The site on this bacterial cytidine deaminase posed a mixed chemical problem. Aromatic and aliphatic side chains lay among loops with exposed backbone groups, so a binder had to cover greasy surface while leaving polar atoms with partners or water. An 81-residue minibinder was mutated against it, each time from the current lead. All structures and binding outcomes here came from computation, and none from experiment.

Target sequence: MLSSDQKRELFEKAKSVLENSYAPYSGVHVASAVRDDRGRIFTGVNVENASFGLTICAERTAVTGAVAQGAKGIEAVLIMSSIGAIPPCGACRQFIAEFAEESTPVLLATQDGIESETTMGELFPMAFGLRQSKKGC

Starting binder: SFYKIAREIAEILREFVEKYLKDSFVYYELLIMLNHLEKLVDDYENGDYSEAKKESAEYLIVDLIYEILDELYYYYYYYLR

Backbone model:
């Protein structure tokens, strides 16, 4: 369970990189901040490609950066979107689930604030039937 | 012309998604894909492309249309039946 300070830290970190989102195709700008098993925070933004399947979502960017720095698990995820507090796509849920527990909190935000909180367990069962193996977010 | 047909397809797909899937869990994923498709069509229409670049752009547009249709069919088959 995240403290108010932990939620604020994730929010501010994601907000600080949102402007770097590369979304010339969809116009949907997304940033993510993740907390690893050692309490470190990593950020990411979506990076779109003209070929949709090569797009990398913000949460995948953040998680891959964390793993590259030795993270063994992801203990919290915040996702900030320019179009509303939206859940991660199926591919991103599956990717995060590789490193997270069912109880891992997922915060859904806009640049104006955190709007809802859920868990990987709630997201993962809902998305189980969707296969998005080559899609980004 | 290619871009005119592609734009009409994109409009039909958006209308369908907005009418029938606005409350579904796949809505935002489809919205992102539709926005992307429309941008590719806009760029194709306004681009000054060599024939090779024109063919590549057409492939990207057609490929994304197929991806949207595949997502719609998957959702239908597993969630609406």
């Amino acid at each position: 369970m995240l403290s108010s300070d932990q939620k604020r830290e994730l929010f501010e970190k994601a907000k600080s990189v949102l402007e770097n989102s590369y979304a010339p195709y969809s116009g949907v700008h997304v940033a993510s901040a993740v907390r690893d098993d050692r309490g470190r925070i990593f950020t990411g933004v979506n990076v779109e490609n003209a070929s949709f399947g090569l797009t990398i979502c913000a949460e995948r960017t953040a998680v891959t950066g964390a793993v590259a720095q030795g993270a063994k698990g992801i203990e919290a995820v915040l996702i900030m979107s320019s179009i509303g507090a939206i859940p991660p796509c199926g591919a991103c849920r599956q990717f995060i689930a590789e490193f997270a527990e069912e109880s891992t909190p997922v915060l859904l935000a806009t640049q104006d604030g955190i709007e809802s909180e859920t868990t990987m367990g709630e997201l993962f069962p809902m998305a189980f039937g969707l296969r998005q193996s080559k899609k980004g977010c | 012309s290619f871009y005119k047909i592609a734009r009409e397809i994109a409009e039909i797909l958006r209308e369908f998604v907005e009418k029938y899937l606005k409350d579904s869990f796949v809505y935002y994923e489809l919205l992102i894909m539709l926005n992307h498709l429309e941008k590719l069509v806009d760029d194709y229409e306004n681009g000054d492309y060599s024939e090779a670049k024109k063919e590549s752009a057409e492939y990207l547009i057609v490929d994304l249309i197929y991806e949207i249709l595949d997502e719609l069919y998957y959702y239908y088959y597993y969630y609406l039946r």

Initially, binder helix 2 laid Y28, E29 and I32 against target I83/I86, C89 and V28, respectively, while binder N35 and H36 hydrogen-bonded to the target backbone. Binder M33, H36 and L64 gathered around target F52. Below, residues belong to the binder unless marked as the target's.

The first design paired L31->H with L40->V in helix 2, and predicted affinity decreased sharply. L31 had grazed target I83, and L40 had rested on target Y25 and A50. The variant had no reliable pose, so lost hydrophobic coverage was only a possible cause, and neither mutation could be singled out.

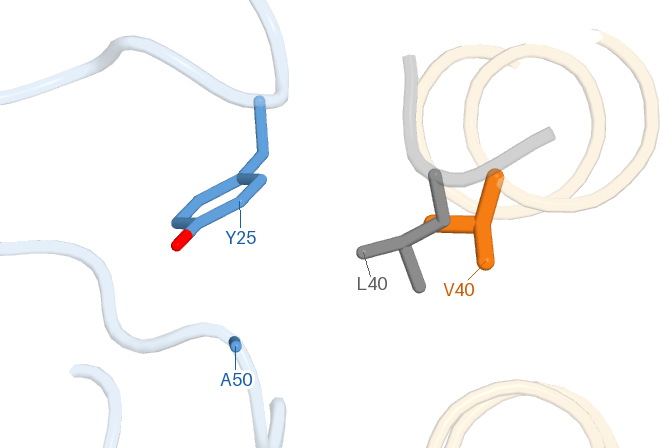
L40->V near target Y25 and A50, with the old side chain gray, the new one orange and target residues blue. Dashes in these pictures mark polar contacts in a single prediction; the text goes by what most predictions agree on, which may be fewer bonds.

L64->V, in helix 3, was expected to hurt. Leucine had lain against target F52, and the shorter, beta-branched valine may have failed to reach the ring, although no dependable pose was available to show it.

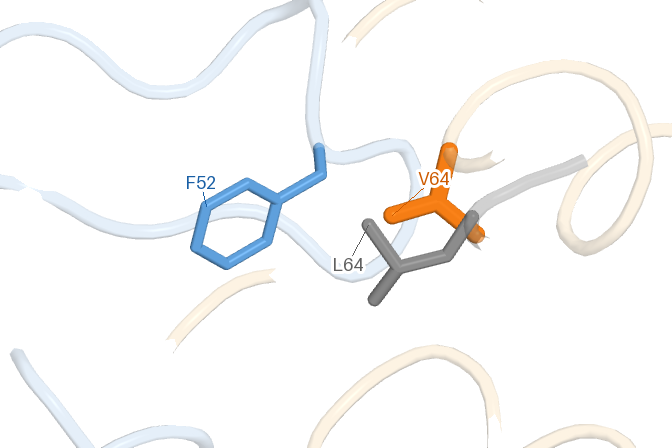
L64->V beside target F52.

For E29->W in helix 2, the predicted effect was negative. Glutamate had sat against target C89. The variant could not be placed with confidence; a bulky indole may have fitted poorly there.

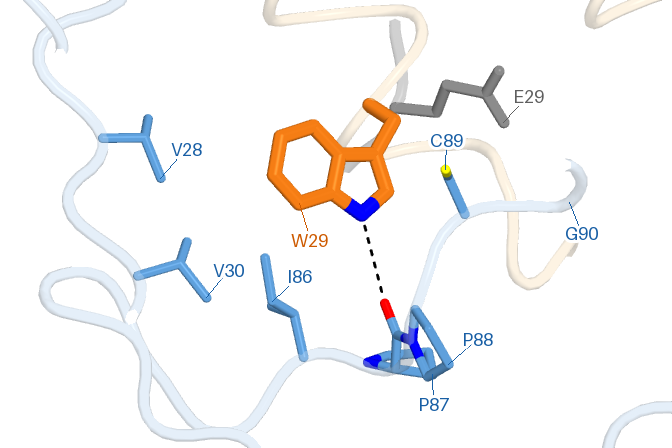
E29->W among target V28, I86, C89 and G90.

With E71->K in helix 3, predicted affinity increased, and this design became the current lead. Neither residue made a lasting target contact, so contacts did not explain the gain. The charge reversal might have altered electrostatics along the binder's acidic helix.

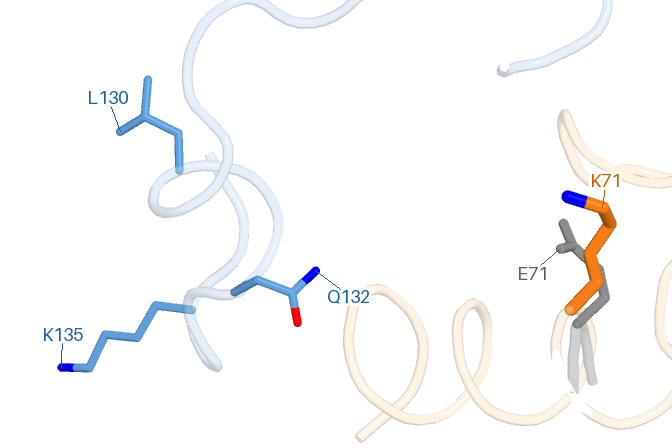
E71->K with target L130, Q132 and K135.

L31->Y in helix 2 and L60->N in helix 3 were together expected to help, and both were carried forward. Tyrosine settled against target I83, which leucine had only brushed, while asparagine kept the contact with target A50 and S51. L40 regained contact with target A50, and H36 lost its hydrogen bond to that residue's backbone. Fuller coverage of the isoleucine or a more polar neighbor for the loop could have accounted for the gain.

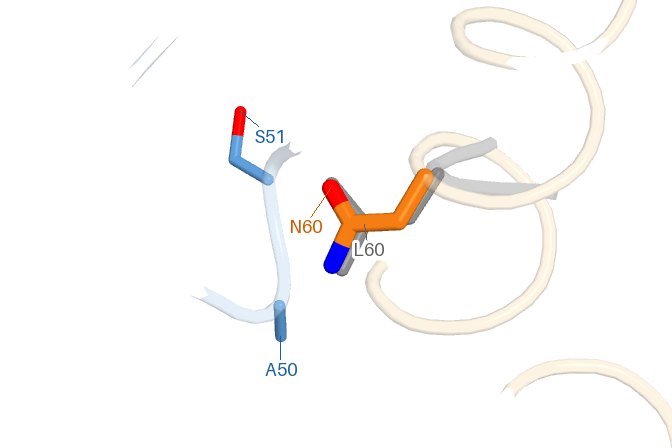
L60->N beside target A50 and S51.

Combining D70->Y and Y78->F in helix 3 had a negative predicted effect. Position 70 made no persistent contact either way, whereas F78 found a new one with target F128. The contacts left the decline unexplained, but an added aromatic contact evidently did not guarantee improvement.

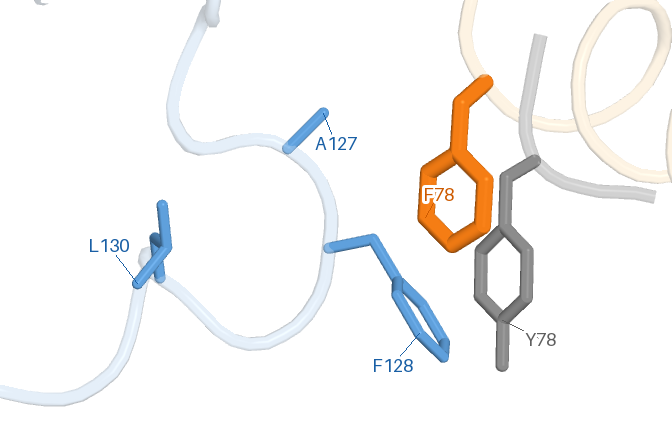
Y78->F near target A127, F128 and L130.

M33->W and K39->F, both in helix 2, decreased predicted affinity. W33 stayed on target F52, and F39 touched target P24 as well as Y25, the lysine's partner. E67 came onto target F52, but L40 left target A50. The larger rings may have disturbed neighboring packing, though their effects were not separated.

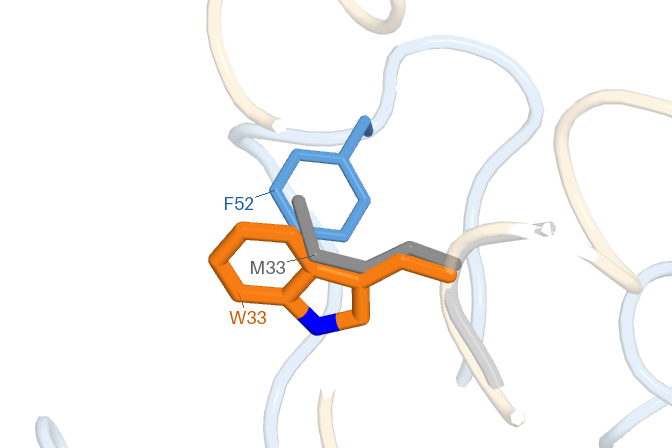
M33->W beside target F52.

E67->R and Y74->D came together in helix 3, and the predicted effect was positive. E67 had skimmed target K135, whereas R67 lay against target F52. Y74 had hydrogen-bonded to the backbone of target L130 and R131 and touched target Q132; D74 instead met target F128 and formed a salt bridge with target K135. Y79 also gained a hydrogen bond to the target F128 backbone. Arginine suits aromatic faces and aspartate complements lysine, so either could have contributed. Both entered the current lead.

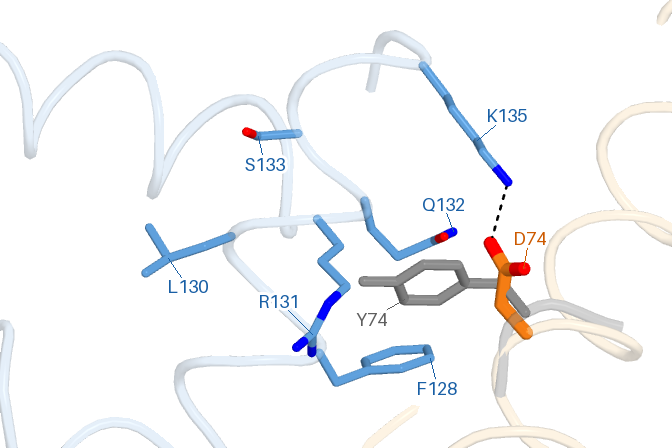
Y74->D with target F128, L130, R131, Q132 and K135.

Y79->L, near the end of helix 3, left predicted affinity about the same and was not kept. Leucine gave up tyrosine's contacts with target P125 and F128, including the backbone hydrogen bond. Those interactions apparently contributed little on balance.

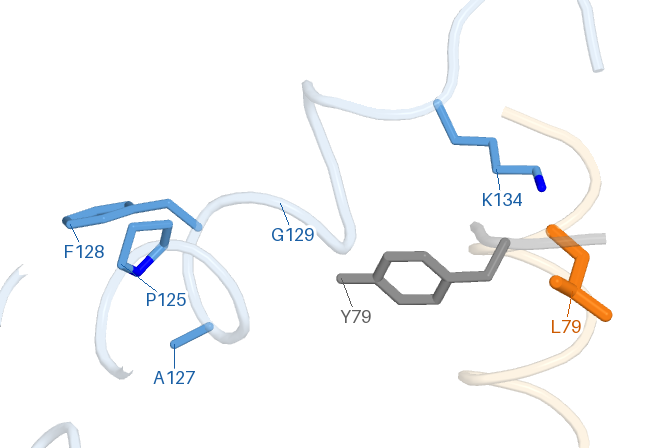
Y79->L near target P125, A127 and F128.

After N35->D in helix 2, predicted affinity decreased greatly. Aspartate still touched target S26 but lost the hydrogen bond to its backbone, plausibly because a carboxylate cannot donate one as an amide can. Farther away, F25 left target F128, Y78 left target R131, and Y79 lost its hydrogen bond to target F128.

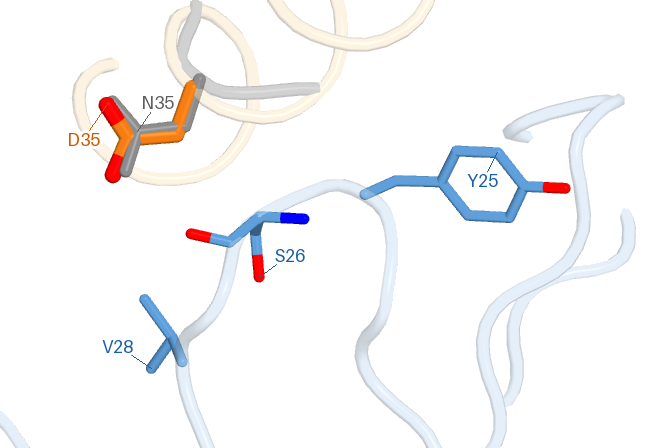
N35->D beside target Y25, S26 and V28.

K39->L in helix 2 was expected to hurt badly. Contact with target Y25 survived, but the binder shifted. H36 recovered its bond to the target A50 backbone, while the same distant interactions of F25, Y78 and Y79 disappeared. Lysine's charge or flexibility may have mattered, consistent with the earlier decline in the design containing F39.

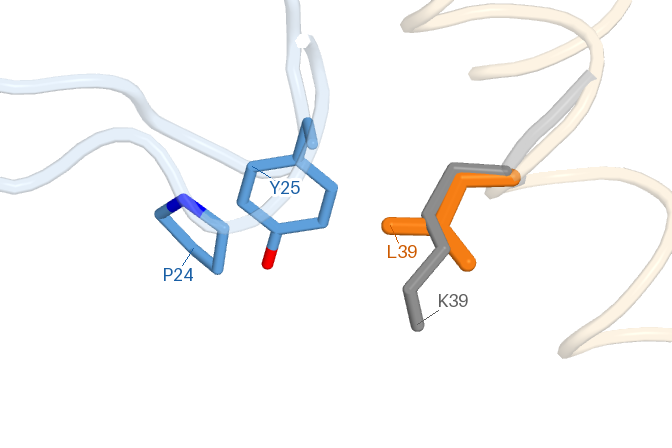
K39->L beside target P24 and Y25.

The predicted effect of E29->A was strongly negative. Alanine no longer reached target C89, the binder moved, and F25 and Y79 lost their hold on target F128. Since tryptophan had also fared poorly, this position seemed to need glutamate's particular shape or charge.

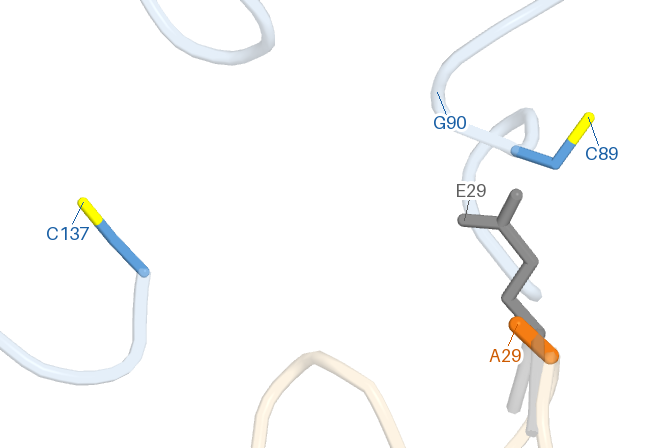
E29->A near target C89, G90 and C137.

D63->S in helix 3 decreased predicted affinity. Aspartate had only grazed target G53, and serine made no stable contact. The pose changed, giving E29 a hydrogen bond to the target G90 backbone but removing the contacts of F25 with target F128 and Y78 with target R131, along with the Y79 hydrogen bond. The aspartate may have helped orient the binder indirectly.

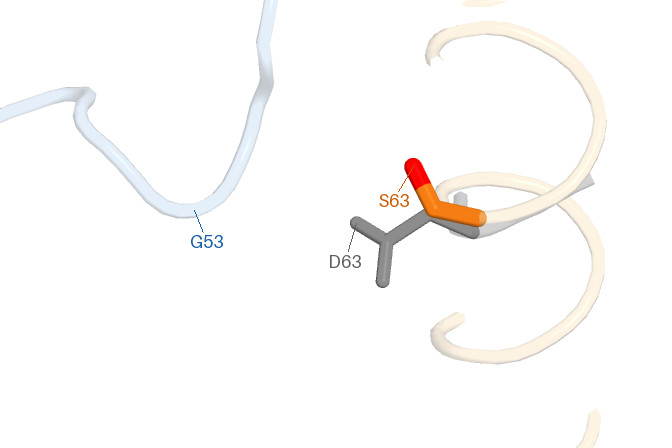
D63->S beside target G53.

E29->F was expected to hurt severely. No trustworthy pose emerged to show what became of the contact with target C89. Alongside the alanine and tryptophan results, this suggested that nonpolar side chains, small or large, were poor substitutes for glutamate here.

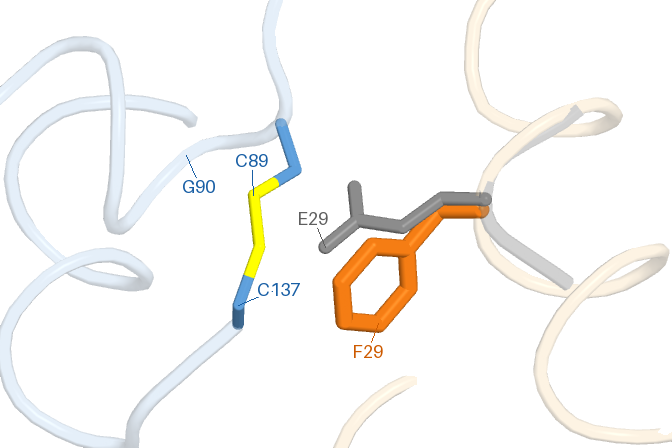
E29->F, laid onto the earlier design's pose, near target C89, G90 and C137.

N60->L and R67->E restored two starting residues, with a negative predicted effect. Leucine still contacted target A50 and S51, and H36 regained its bond to target A50, but glutamate only skimmed target F52 and G53. Losing arginine's contact with the ring was a plausible cause, although the paired change did not isolate it.

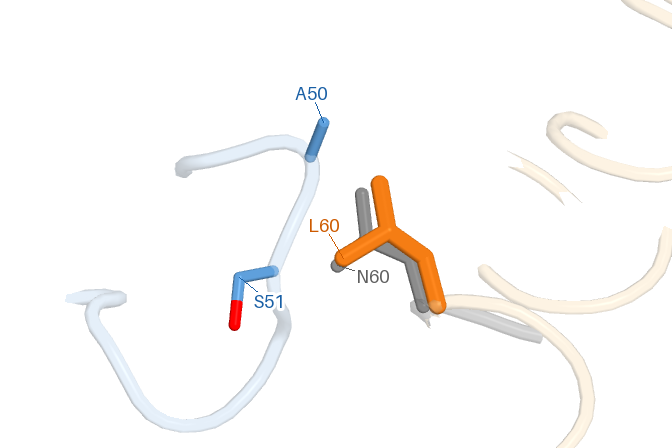
N60->L beside target A50 and S51.

When H36->W in helix 2 accompanied D74->H in helix 3, predicted affinity decreased steeply. Tryptophan kept histidine's contacts with target Y25 and F52 and its bond to the target N49 backbone, and also reached target E48 and T55. H74 lost both target F128 and the salt bridge to target K135. The F25 contact with target F128, the Y78 contact with target R131 and the Y79 hydrogen bond went too. Crowding at position 36, the missing charge pair, or both could have been responsible.

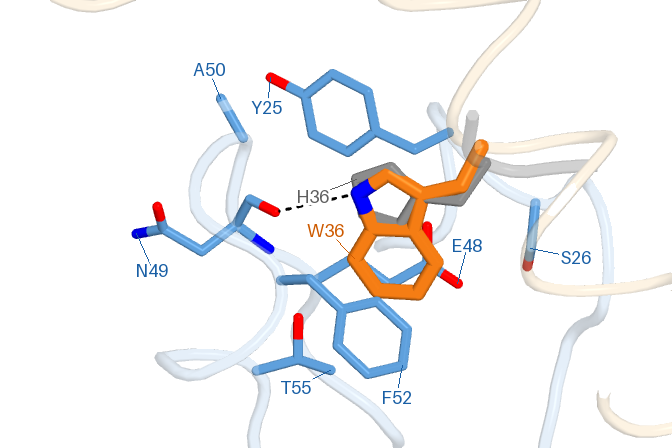
H36->W among target Y25, E48, N49, F52 and T55.

L64->M with Y78->V, both in helix 3, was expected to hurt. Methionine remained against target F52, while valine lost tyrosine's contact with target R131. That loss or methionine's greater flexibility might have carried the cost.

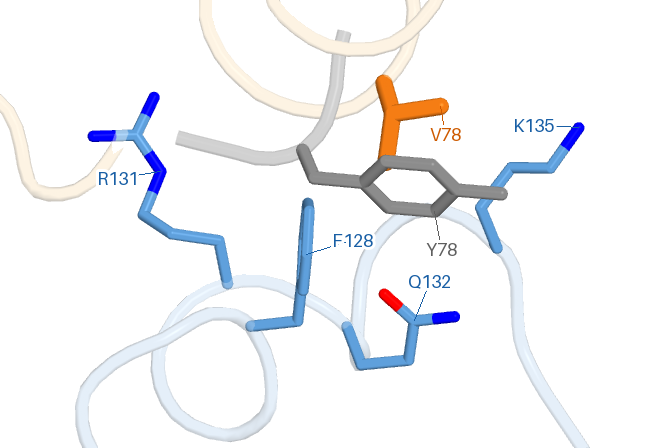
Y78->V near target F128, R131, Q132 and K135.

For H36->N in helix 2 plus Y75->A in helix 3, the predicted effect was strongly negative. Asparagine still touched target Y25 and F52 but lacked the bond to the target N49 backbone, and alanine lost a faint contact with target F128. E29 gained a bond to target G90, yet F25 left target F128, Y78 left target R131, and the Y79 hydrogen bond broke. Histidine may have offered a fit that neither replacement matched, though it was never mutated alone.

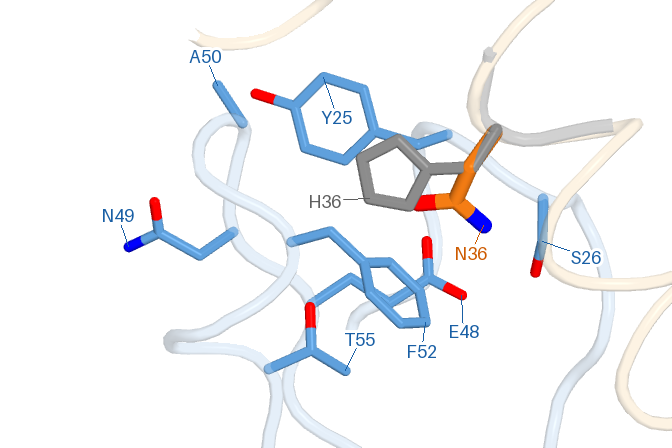
H36->N among target Y25, N49, A50 and F52.

L64->K greatly decreased predicted affinity, and the complex could not be modelled reliably. Replacing the leucine against target F52 may have forced a charge into a sheltered, nonpolar spot. Taken with the valine result, this suggested that both reach and hydrophobicity mattered.

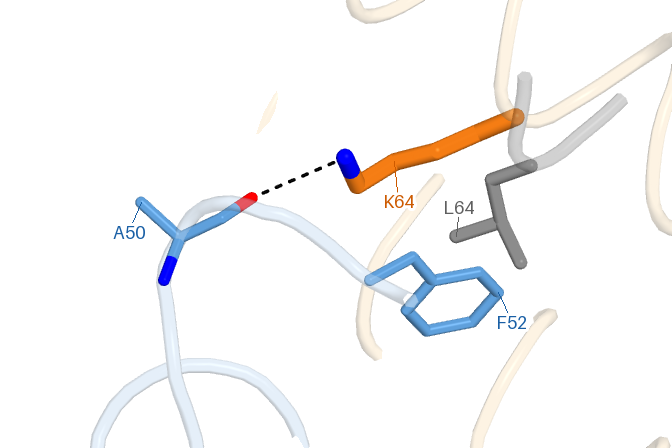
L64->K near target A50 and F52.

The best design overall carried L31->Y, L60->N, E67->R, E71->K and Y74->D. Its predicted affinity was far above that of the starting binder, and its interface was modelled with confidence.

Final binder: SFYKIAREIAEILREFVEKYLKDSFVYYELYIMLNHLEKLVDDYENGDYSEAKKESAEYNIVDLIYRILDKLYDYYYYYLR

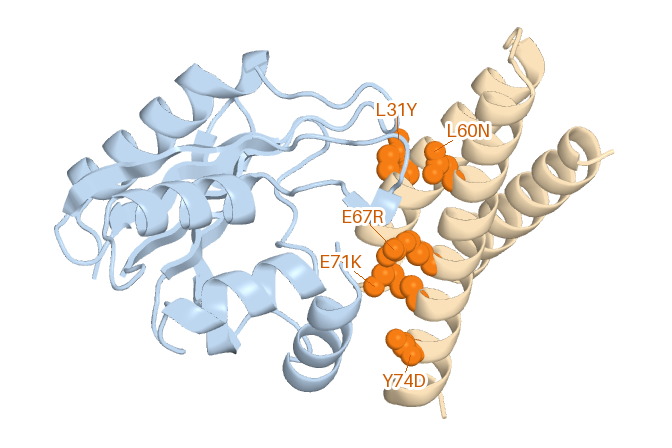
The whole final complex, with the target pale blue, the binder pale orange and side chains that differ from the start as orange spheres.

For this target, the predictions favored a helix 2 that combined packing with hydrogen bonds to the backbone: an amide at position 35 for target S26, glutamate at 29 against target C89, and lysine at 39 along target Y25. Single mutations supported each of these, as well as leucine at 64 against target F52 and lysine at 71, which had no steady partner. Paired mutations gave less direct support to histidine at 36 for target Y25, N49 and F52, tyrosine at 31 on target I83, asparagine at 60 by target A50 and S51, arginine at 67 on target F52, and aspartate at 74 opposite target K135. Position 79 tolerated leucine despite losing its contacts. The predictions disfavored shortening or charging L64, turning N35 into an acid, and making E29 or K39 nonpolar, and they gave no dependable reward for aromatic bulk merely because it touched more of the target.